# Reviewing a minibinder against the ribonuclease P protein component

A tyrosine on one of the target's helices stood at the centre of this site on the ribonuclease P protein component (Terrabacteria group), with arginines and lysines around it. None of the binders described here was made or assayed, so every structure and outcome is a prediction.

Target sequence: MLPKHNRLRRSRDFSAVYRQGRKAVSAHLVVRVWALPAQSGPAGDRPAGPSPHNASQPGPQIGIVVSLKVHKRAVVRNRLKRRVRAALRTLLPRLHPALWVVINLRPEATQCEYGEFLRELEQLFTTLEVLHGHS

Starting binder, 66 residues: NKRGKEMREILFRIAEYYAKQEGDEDVAFLYKIFAESDDEKTLNILAEVLYELYGDEFVKLYKKLQ

Backbone model:
């Protein structure tokens, strides 16, 4: 299960990923990733703006979007989200810590299982070059 | 221009329609995000996202509203 501190929640953050992120597509998923900029000069980066930058990055931030087209019933859509989150938890140690991710489930995802999500996510993150090697 | 304004009207009508469907909270959230911006890049992204989430249903609805 993906921890709550790894879940993207703010509308502004989703907007940034949609506008700035790179996209990869699989049979059942569309993944967008945006690495937070490694801004040079801490004094030049809105250090005292209306919302100070978070003092710590708790790891990747991930949002999951599932429309009614995937399934009419919320219980099914929530089950699919849980399967995606389980796959993400498996991959979490390999993801870049300063990364925001948005995952759109395609309409064909209605019957996807954990293993398919895991395989597709690993492939997409590899294509997007956001998986770390071991350290 | 007129083509860009027509495309914007159609896309936001479709996005609003999906956002109003009972229980489609994720899409309602996305509609609000896209509605806060009105640049041409936002229109292209909105069209991409709607197609990703709704597939051919979105395409058919877009054609109906043209």
């Amino acid at each position: 299960m993906l921890p709550k501190h790894n879940r993207l929640r703010r509308s502004r953050d989703f907007s940034a990923v949609y506008r700035q992120g790179r996209k990869a597509v699989s049979a059942h998923l569309v993944v967008r990733v945006w690495a937070l900029p490694a801004q040079s000069g801490p004094a030049g980066d809105r250090p005292a703006g209306p919302s100070p930058h978070n003092a710590s990055q708790p790891g990747p931030q991930i949002g999951i979007v599932v429309s009614l087209k995937v399934h009419k019933r919320a219980v099914v859509r929530n089950r699919l989200k849980r399967r995606v989150r389980a796959a993400l938890r498996t991959l979490l140690p390999r993801l870049h810590p300063a990364l925001w991710v948005v995952i759109n489930l395609r309409p064909e995802a209605t019957q996807c299982e954990y293993g398919e999500f895991l395989r597709e996510l690993e492939q997409l993150f590899t294509t997007l070059e956001v998986l770390h090697g071991h350290s | 221009n007129k083509r860009g304004k027509e495309m914007r009207e159609i896309l936001f009508r479709i996005a609003e329609y999906y956002a109003k469907q009972e229980g489609d909270e994720d899409v309602a959230f996305l509609y609000k995000i896209f509605a806060e911006s009105d640049d041409e890049k936002t229109l292209n992204i909105l069209a991409e996202v709607l197609y990703e989430l709704y597939g051919d249903e979105f395409v058919k609805l877009y054609k109906k509203l043209q």

That tyrosine, Y18, was covered by binder L30 and F34 from helix 2 and by I45 and V49 from helix 3. Further out, binder acids paired with the target's basic residues: D26 with K81, E48 and E52 with K23 and R32, and E57 with K69. Each round modified the working design, meaning the best sequence up to that point.

## Round 1: E25->Q

The predicted effect of E25->Q was neutral, and the starting sequence remained the working design. The helix 2 glutamate had only grazed target R77, whereas glutamine hydrogen-bonded to it. Meanwhile, binder D26 lost its packing against target V65, and binder K41 lost its hydrogen bond to the backbone of target R19. The gain and losses may have cancelled.

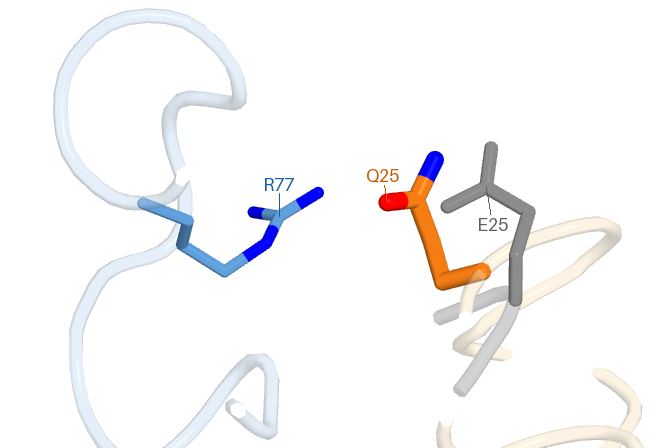
E25->Q beside target R77, with the old side chain in gray, the new one in orange and the target in blue. These views use one predicted model apiece and draw its polar contacts as dashes; the discussion ignores those that don't recur across predictions.

## Round 2: V49->Y

V49->Y had a strongly negative predicted effect and was dropped. The valine in helix 3 had rested against target Y18. The variant could not be placed reliably on the target, but a plausible reading is that the much larger ring did not fit the space beside Y18.

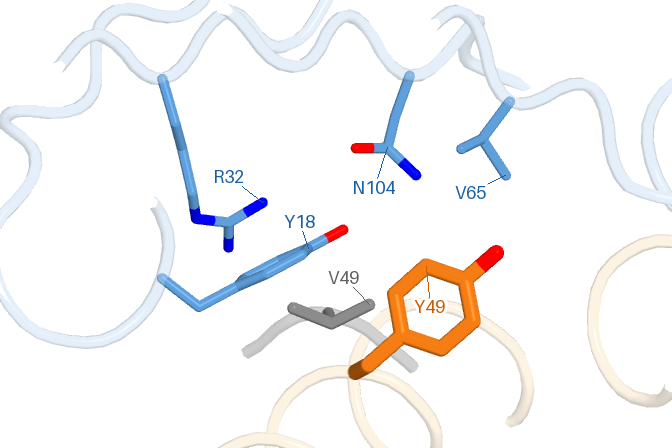
V49->Y with target Y18, R32, V65 and N104.

## Round 3: F29->T + S37->Q + E52->F

For F29->T + S37->Q + E52->F, the predicted effect was sharply negative, and none was kept. Binder F29 had lain against target S11 and F14, while loop residue S37 had no stable partner. Binder E52 had bridged to target K23 and R32, touched V30 and hydrogen-bonded to N104. No dependable complex emerged. Losing either the aromatic packing or the acid could have been responsible.

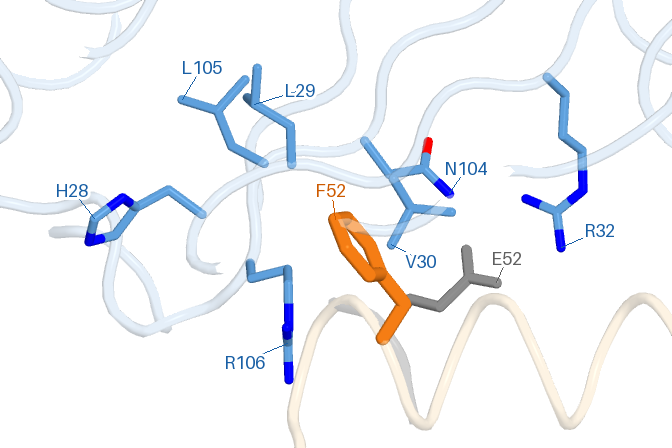
E52->F, overlaid on the earlier design's pose, near target V30, R32, N104 and R106.

## Round 4: S37->D + I45->A + E52->D

Combining S37->D + I45->A + E52->D gave a large negative predicted effect, leaving the working design unchanged. Binder D37 gained a salt bridge to target R19, and A45 still touched target Y18 and R19. The shorter D52 kept target V30 and R32 but lost K23 and N104. Reduced reach at position 52 or thinner hydrophobic cover at 45 may have outweighed the new charge pairing.

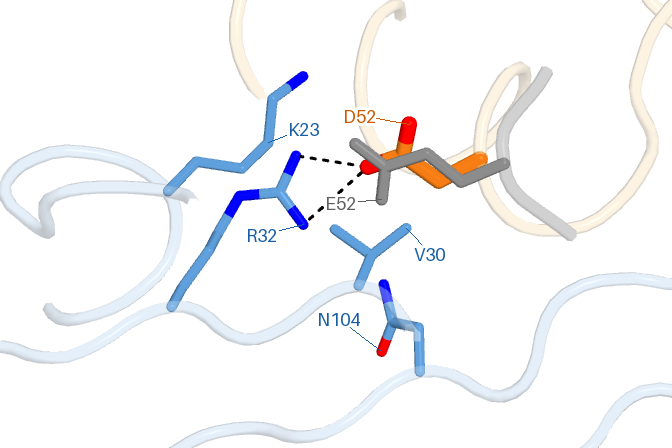
E52->D with target K23, V30, R32 and N104.

## Round 5: R3->K

The predicted effect of R3->K was positive, and it entered the working design. Neither arginine nor lysine at this helix 1 position made lasting contact with the target. Elsewhere, binder K41 began to pack against target R19, but the contacts offered no clear explanation for the gain.

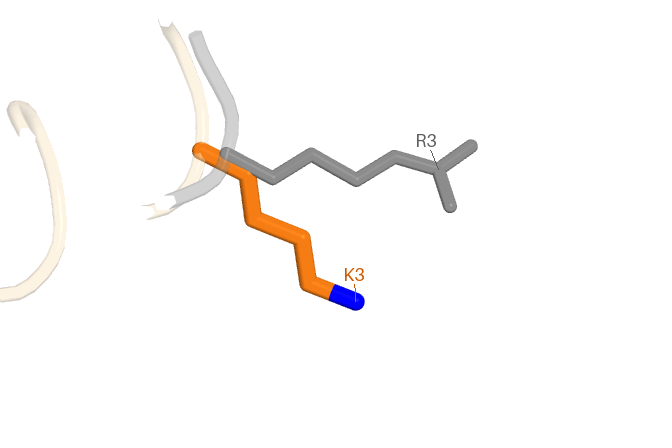
R3->K, with no target residue near enough to be drawn.

## Round 6: F29->H + E48->N + E57->R

A strongly negative predicted effect ruled out F29->H + E48->N + E57->R. Binder H29 retained target S11 but lost F14, suggesting that a more polar ring suited this patch less well. N48 gave up the salt bridges to target K23 and R32, and the charge reversal at 57, in helix 4, ended the pairing with target K69. Binder K41 also let go of target R19. No single substitution could be blamed.

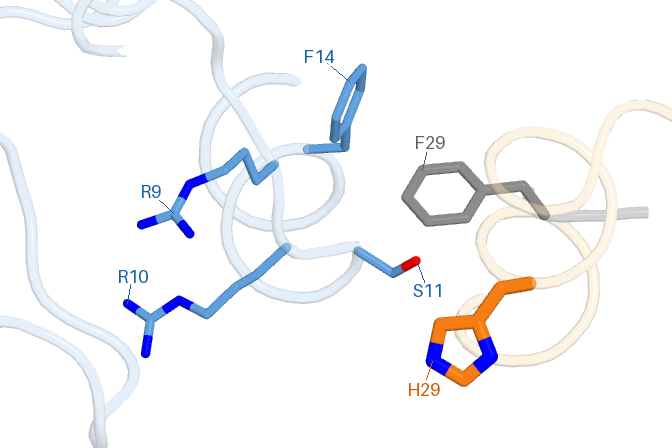
F29->H with target R9, R10, S11 and F14.

## Round 7: E16->D + D26->E + T42->S

Together, E16->D + D26->E + T42->S had a positive predicted effect, and all three were carried forward. Position 16 in helix 1 stayed off the interface. Binder E26 preserved the aspartate's packing on target V65 and V66, its hydrogen bond to the V66 backbone and its salt bridge to K81, and the longer side chain also reached S67.

Binder S42 kept the hydrogen bond to target R19, which now engaged binder F34 and S37 instead of K41. Binder K32 also settled against target S11. The extra reach or the rearrangement around R19 may have helped, though neither was isolated.

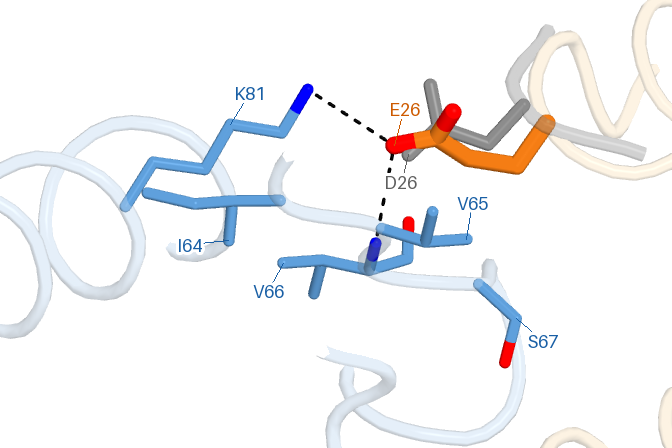
D26->E with target I64, V65, V66, S67 and K81.

## Round 8: I33->V

I33->V was neutral in its predicted effect, so isoleucine stayed. Valine at this helix 2 position met the same target residues: S11, F14, S15 and Y18. Target R19 lost the packing of binder F34 but regained its backbone hydrogen bond with binder K41. The slightly smaller branched side chain apparently covered the patch about as well.

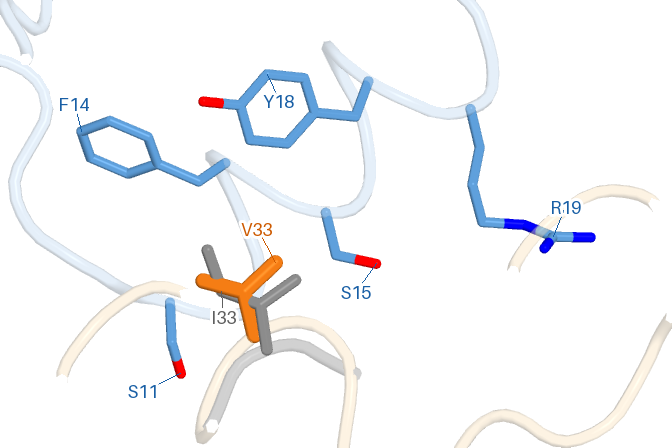
I33->V against target S11, F14, S15, Y18 and R19.

## Round 9: F29->M + E52->R + Y54->W

The predicted effect was heavily negative for F29->M + E52->R + Y54->W, which was discarded. The variant had no trustworthy binding pose. Arginine at 52 would have faced target K23 and R32, former partners of the glutamate, making repulsion a reasonable suspect. Removing the ring beside target F14, or enlarging the one against target S67 and K69, could also have contributed.

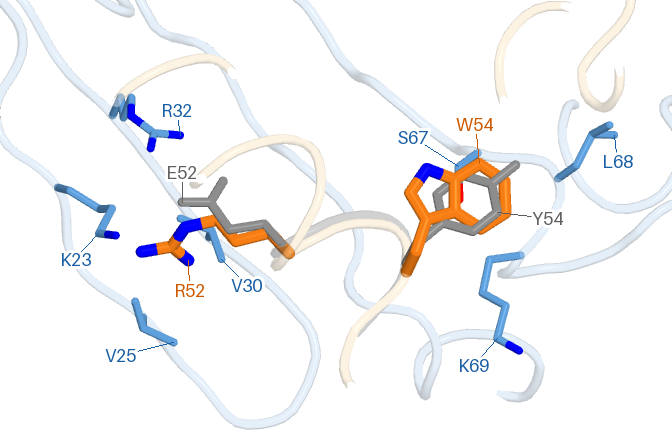
E52->R + Y54->W, overlaid on the earlier design's pose, near target K23, R32, S67 and K69.

## Round 10: E26->H + E48->H + Y54->M

E26->H + E48->H + Y54->M was set aside with a large negative predicted effect. It removed the acid that held target K81 and the V66 backbone, the acid facing target K23 and R32, and the ring lying on target S67 and K69. Histidine is mostly uncharged and would probably replace those salt bridges poorly, but the variant's placement was too uncertain to show new contacts.

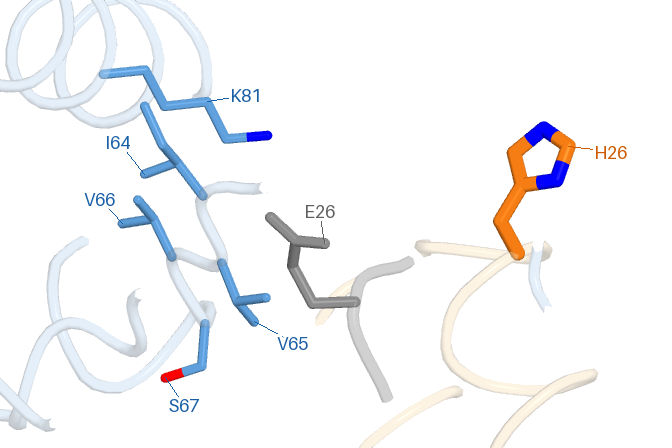
E26->H, overlaid on the earlier design's pose, with target V65, V66, S67 and K81.

## Round 11: V49->I

With V49->I, the predicted effect was negligible, and valine was retained. Isoleucine leaned on target Y18 just as valine had. Set beside the tyrosine of round 2, this suggested room for an extra methyl group, with no benefit from it, but not for a bulky ring.

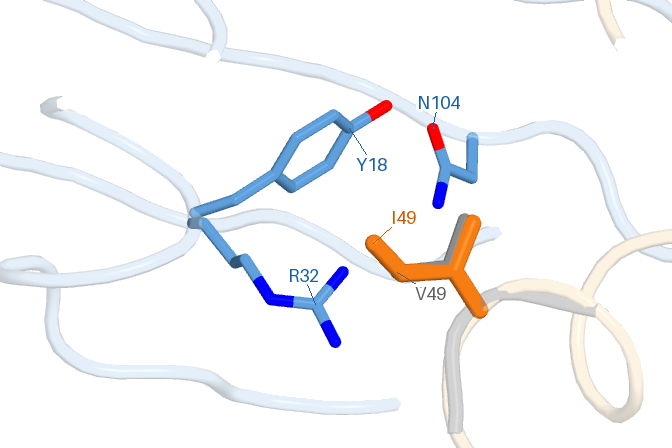
V49->I with target Y18, R32 and N104.

## Round 12: E48->K

The charge reversal E48->K had a neutral predicted effect and was not adopted. The helix 3 glutamate's salt bridges to target K23 and R32 disappeared, and lysine found no steady partner. Elsewhere, binder E57 regained packing against target K69. The lost bridges seemed dispensable, perhaps because binder E52 still paired with the same basic residues.

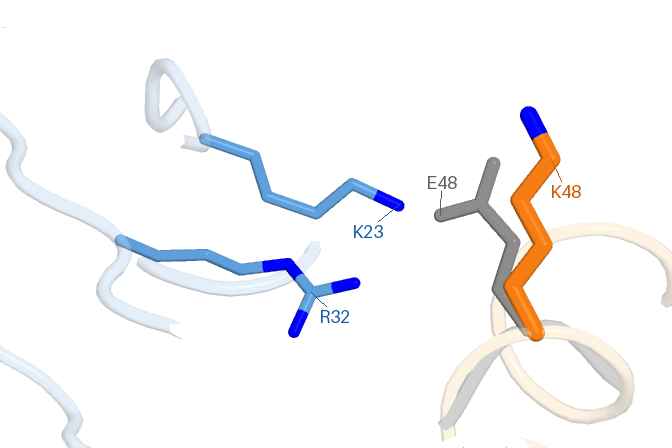
E48->K with target K23 and R32.

## Round 13: K41->R + E48->K + E52->Q

K41->R + E48->K + E52->Q produced a strongly negative predicted effect and was rejected. Binder K41 had only brushed target R19, while E48 and E52 had both paired with target K23 and R32. No reliable pose was found. Since E48->K alone was tolerated, the likeliest inference was that also neutralizing position 52 left this basic patch without an acid, although K41->R could not be excluded.

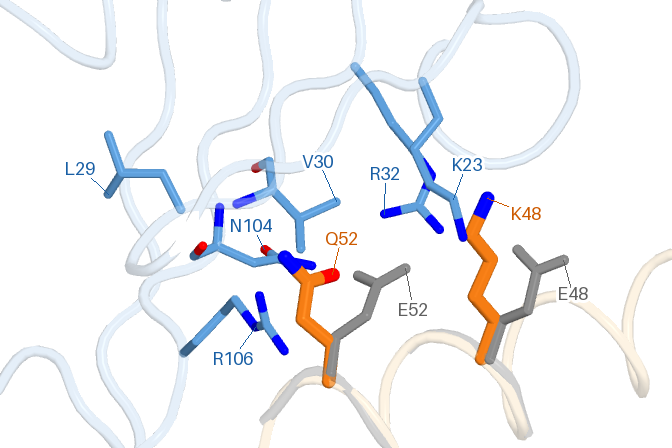
E52->Q + E48->K, overlaid on the earlier design's pose, near target K23, V30, R32 and N104.

## Round 14: E22->R

No appreciable predicted effect followed from E22->R, and the working design stood. Both side chains at this helix 1 position merely skimmed target L68, consistent with a peripheral site where charge mattered little.

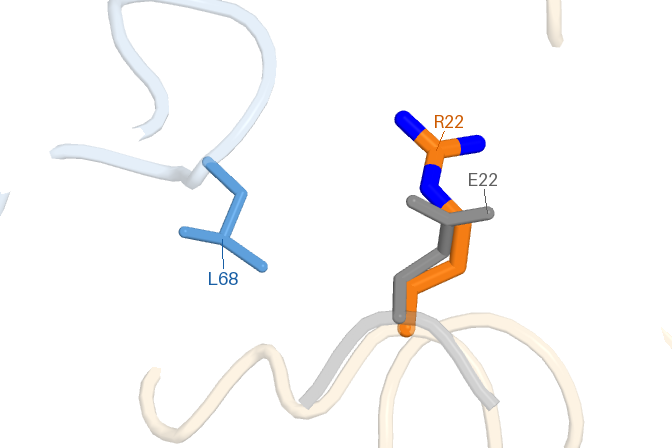
E22->R beside target L68.

## Round 15: D24->Q + S37->D + I45->V

The predicted effect of D24->Q + S37->D + I45->V was negative by a wide margin, and the set was dropped. Binder loop residue D24 had nestled against target S67 and L68 and hydrogen-bonded to the L68 backbone. Glutamine did none of this, and nearby binder E26 lost its hold on target V66.

At target R19, binder D37 formed a salt bridge in place of serine's hydrogen bond, while V45 lost contact and kept only target Y18. Loosening along the target's V66 to L68 loop was a plausible cause, but this variant also shared D37 and a smaller residue 45 with round 4.

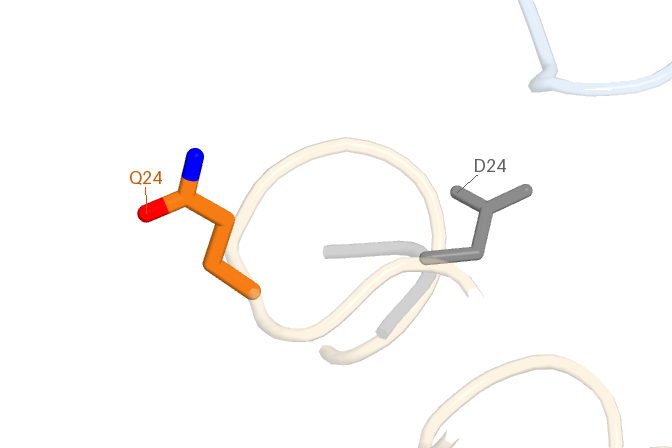
D24->Q, with the old binder overlaid on the new pose and no target residue near enough to be drawn.

## Round 16: F29->L + I33->R + G55->N

F29->L + I33->R + G55->N had a severely negative predicted effect and was not retained. Binder F29 and I33 had together covered target S11, F14, S15 and Y18, while loop residue G55 scarcely reached target P107. The variant's pose could not be established. Arginine at 33 may have forced a charge onto an aromatic patch flanked by target arginines, though the other substitutions could have shared the cost.

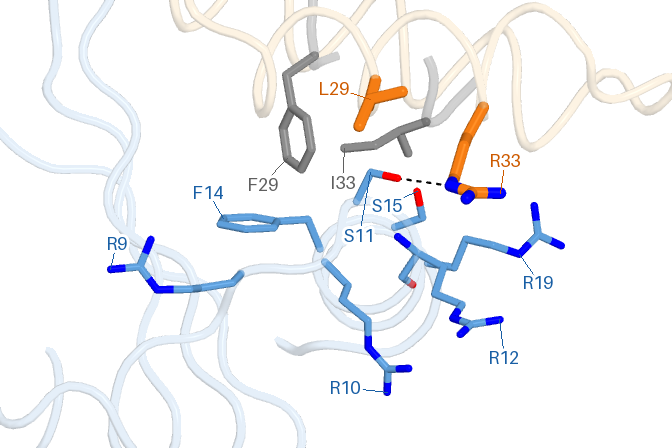
I33->R + F29->L near target R10, S11, R12, F14, S15 and R19.

## The resulting design and what the target favors

The best design came from round 7 and carried R3->K + E16->D + D26->E + T42->S. Relative to the start, the combined predicted effect was strongly positive, and the interface was modelled with confidence.

Final binder: NKKGKEMREILFRIADYYAKQEGDEEVAFLYKIFAESDDEKSLNILAEVLYELYGDEFVKLYKKLQ

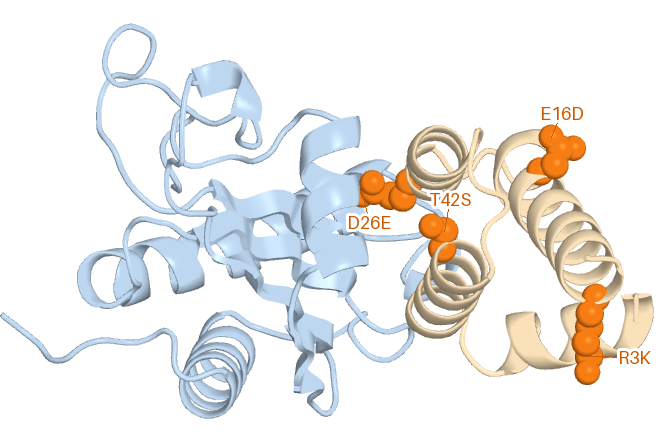
The whole final complex, with the target in pale blue, the binder in pale orange and the side chains that differ from the start as orange spheres.

The predictions favored hydrophobic cover over target F14 and Y18, supplied by binder F29, L30, I33, F34, I45 and V49. Either valine or isoleucine served at 33 and 49, whereas tyrosine at 49 was strongly disfavored. Variants that replaced F29, shrank I45 or put arginine at 33 all fared badly, though always alongside other substitutions.

Around that core, the predictions favored acids with enough reach: glutamate at binder 52 for target K23, R32 and N104, and glutamate or aspartate at 26 for target K81 and the V66 backbone. Every variant that replaced E52 fell far behind, although none changed it alone, while E48 was expendable with E52 present. Binder D24, L53 and Y54 lined the target's S67 to K69 loop, and small hydroxyl side chains at 37 and 42 held target R19. Adding a salt bridge to R19 did not rescue variants that gave up other contacts. Overall, the predictions favored keeping the snug cover on target Y18 and the hydrogen bonds to its loop backbone, and never leaving target K23 and R32 without an acidic partner.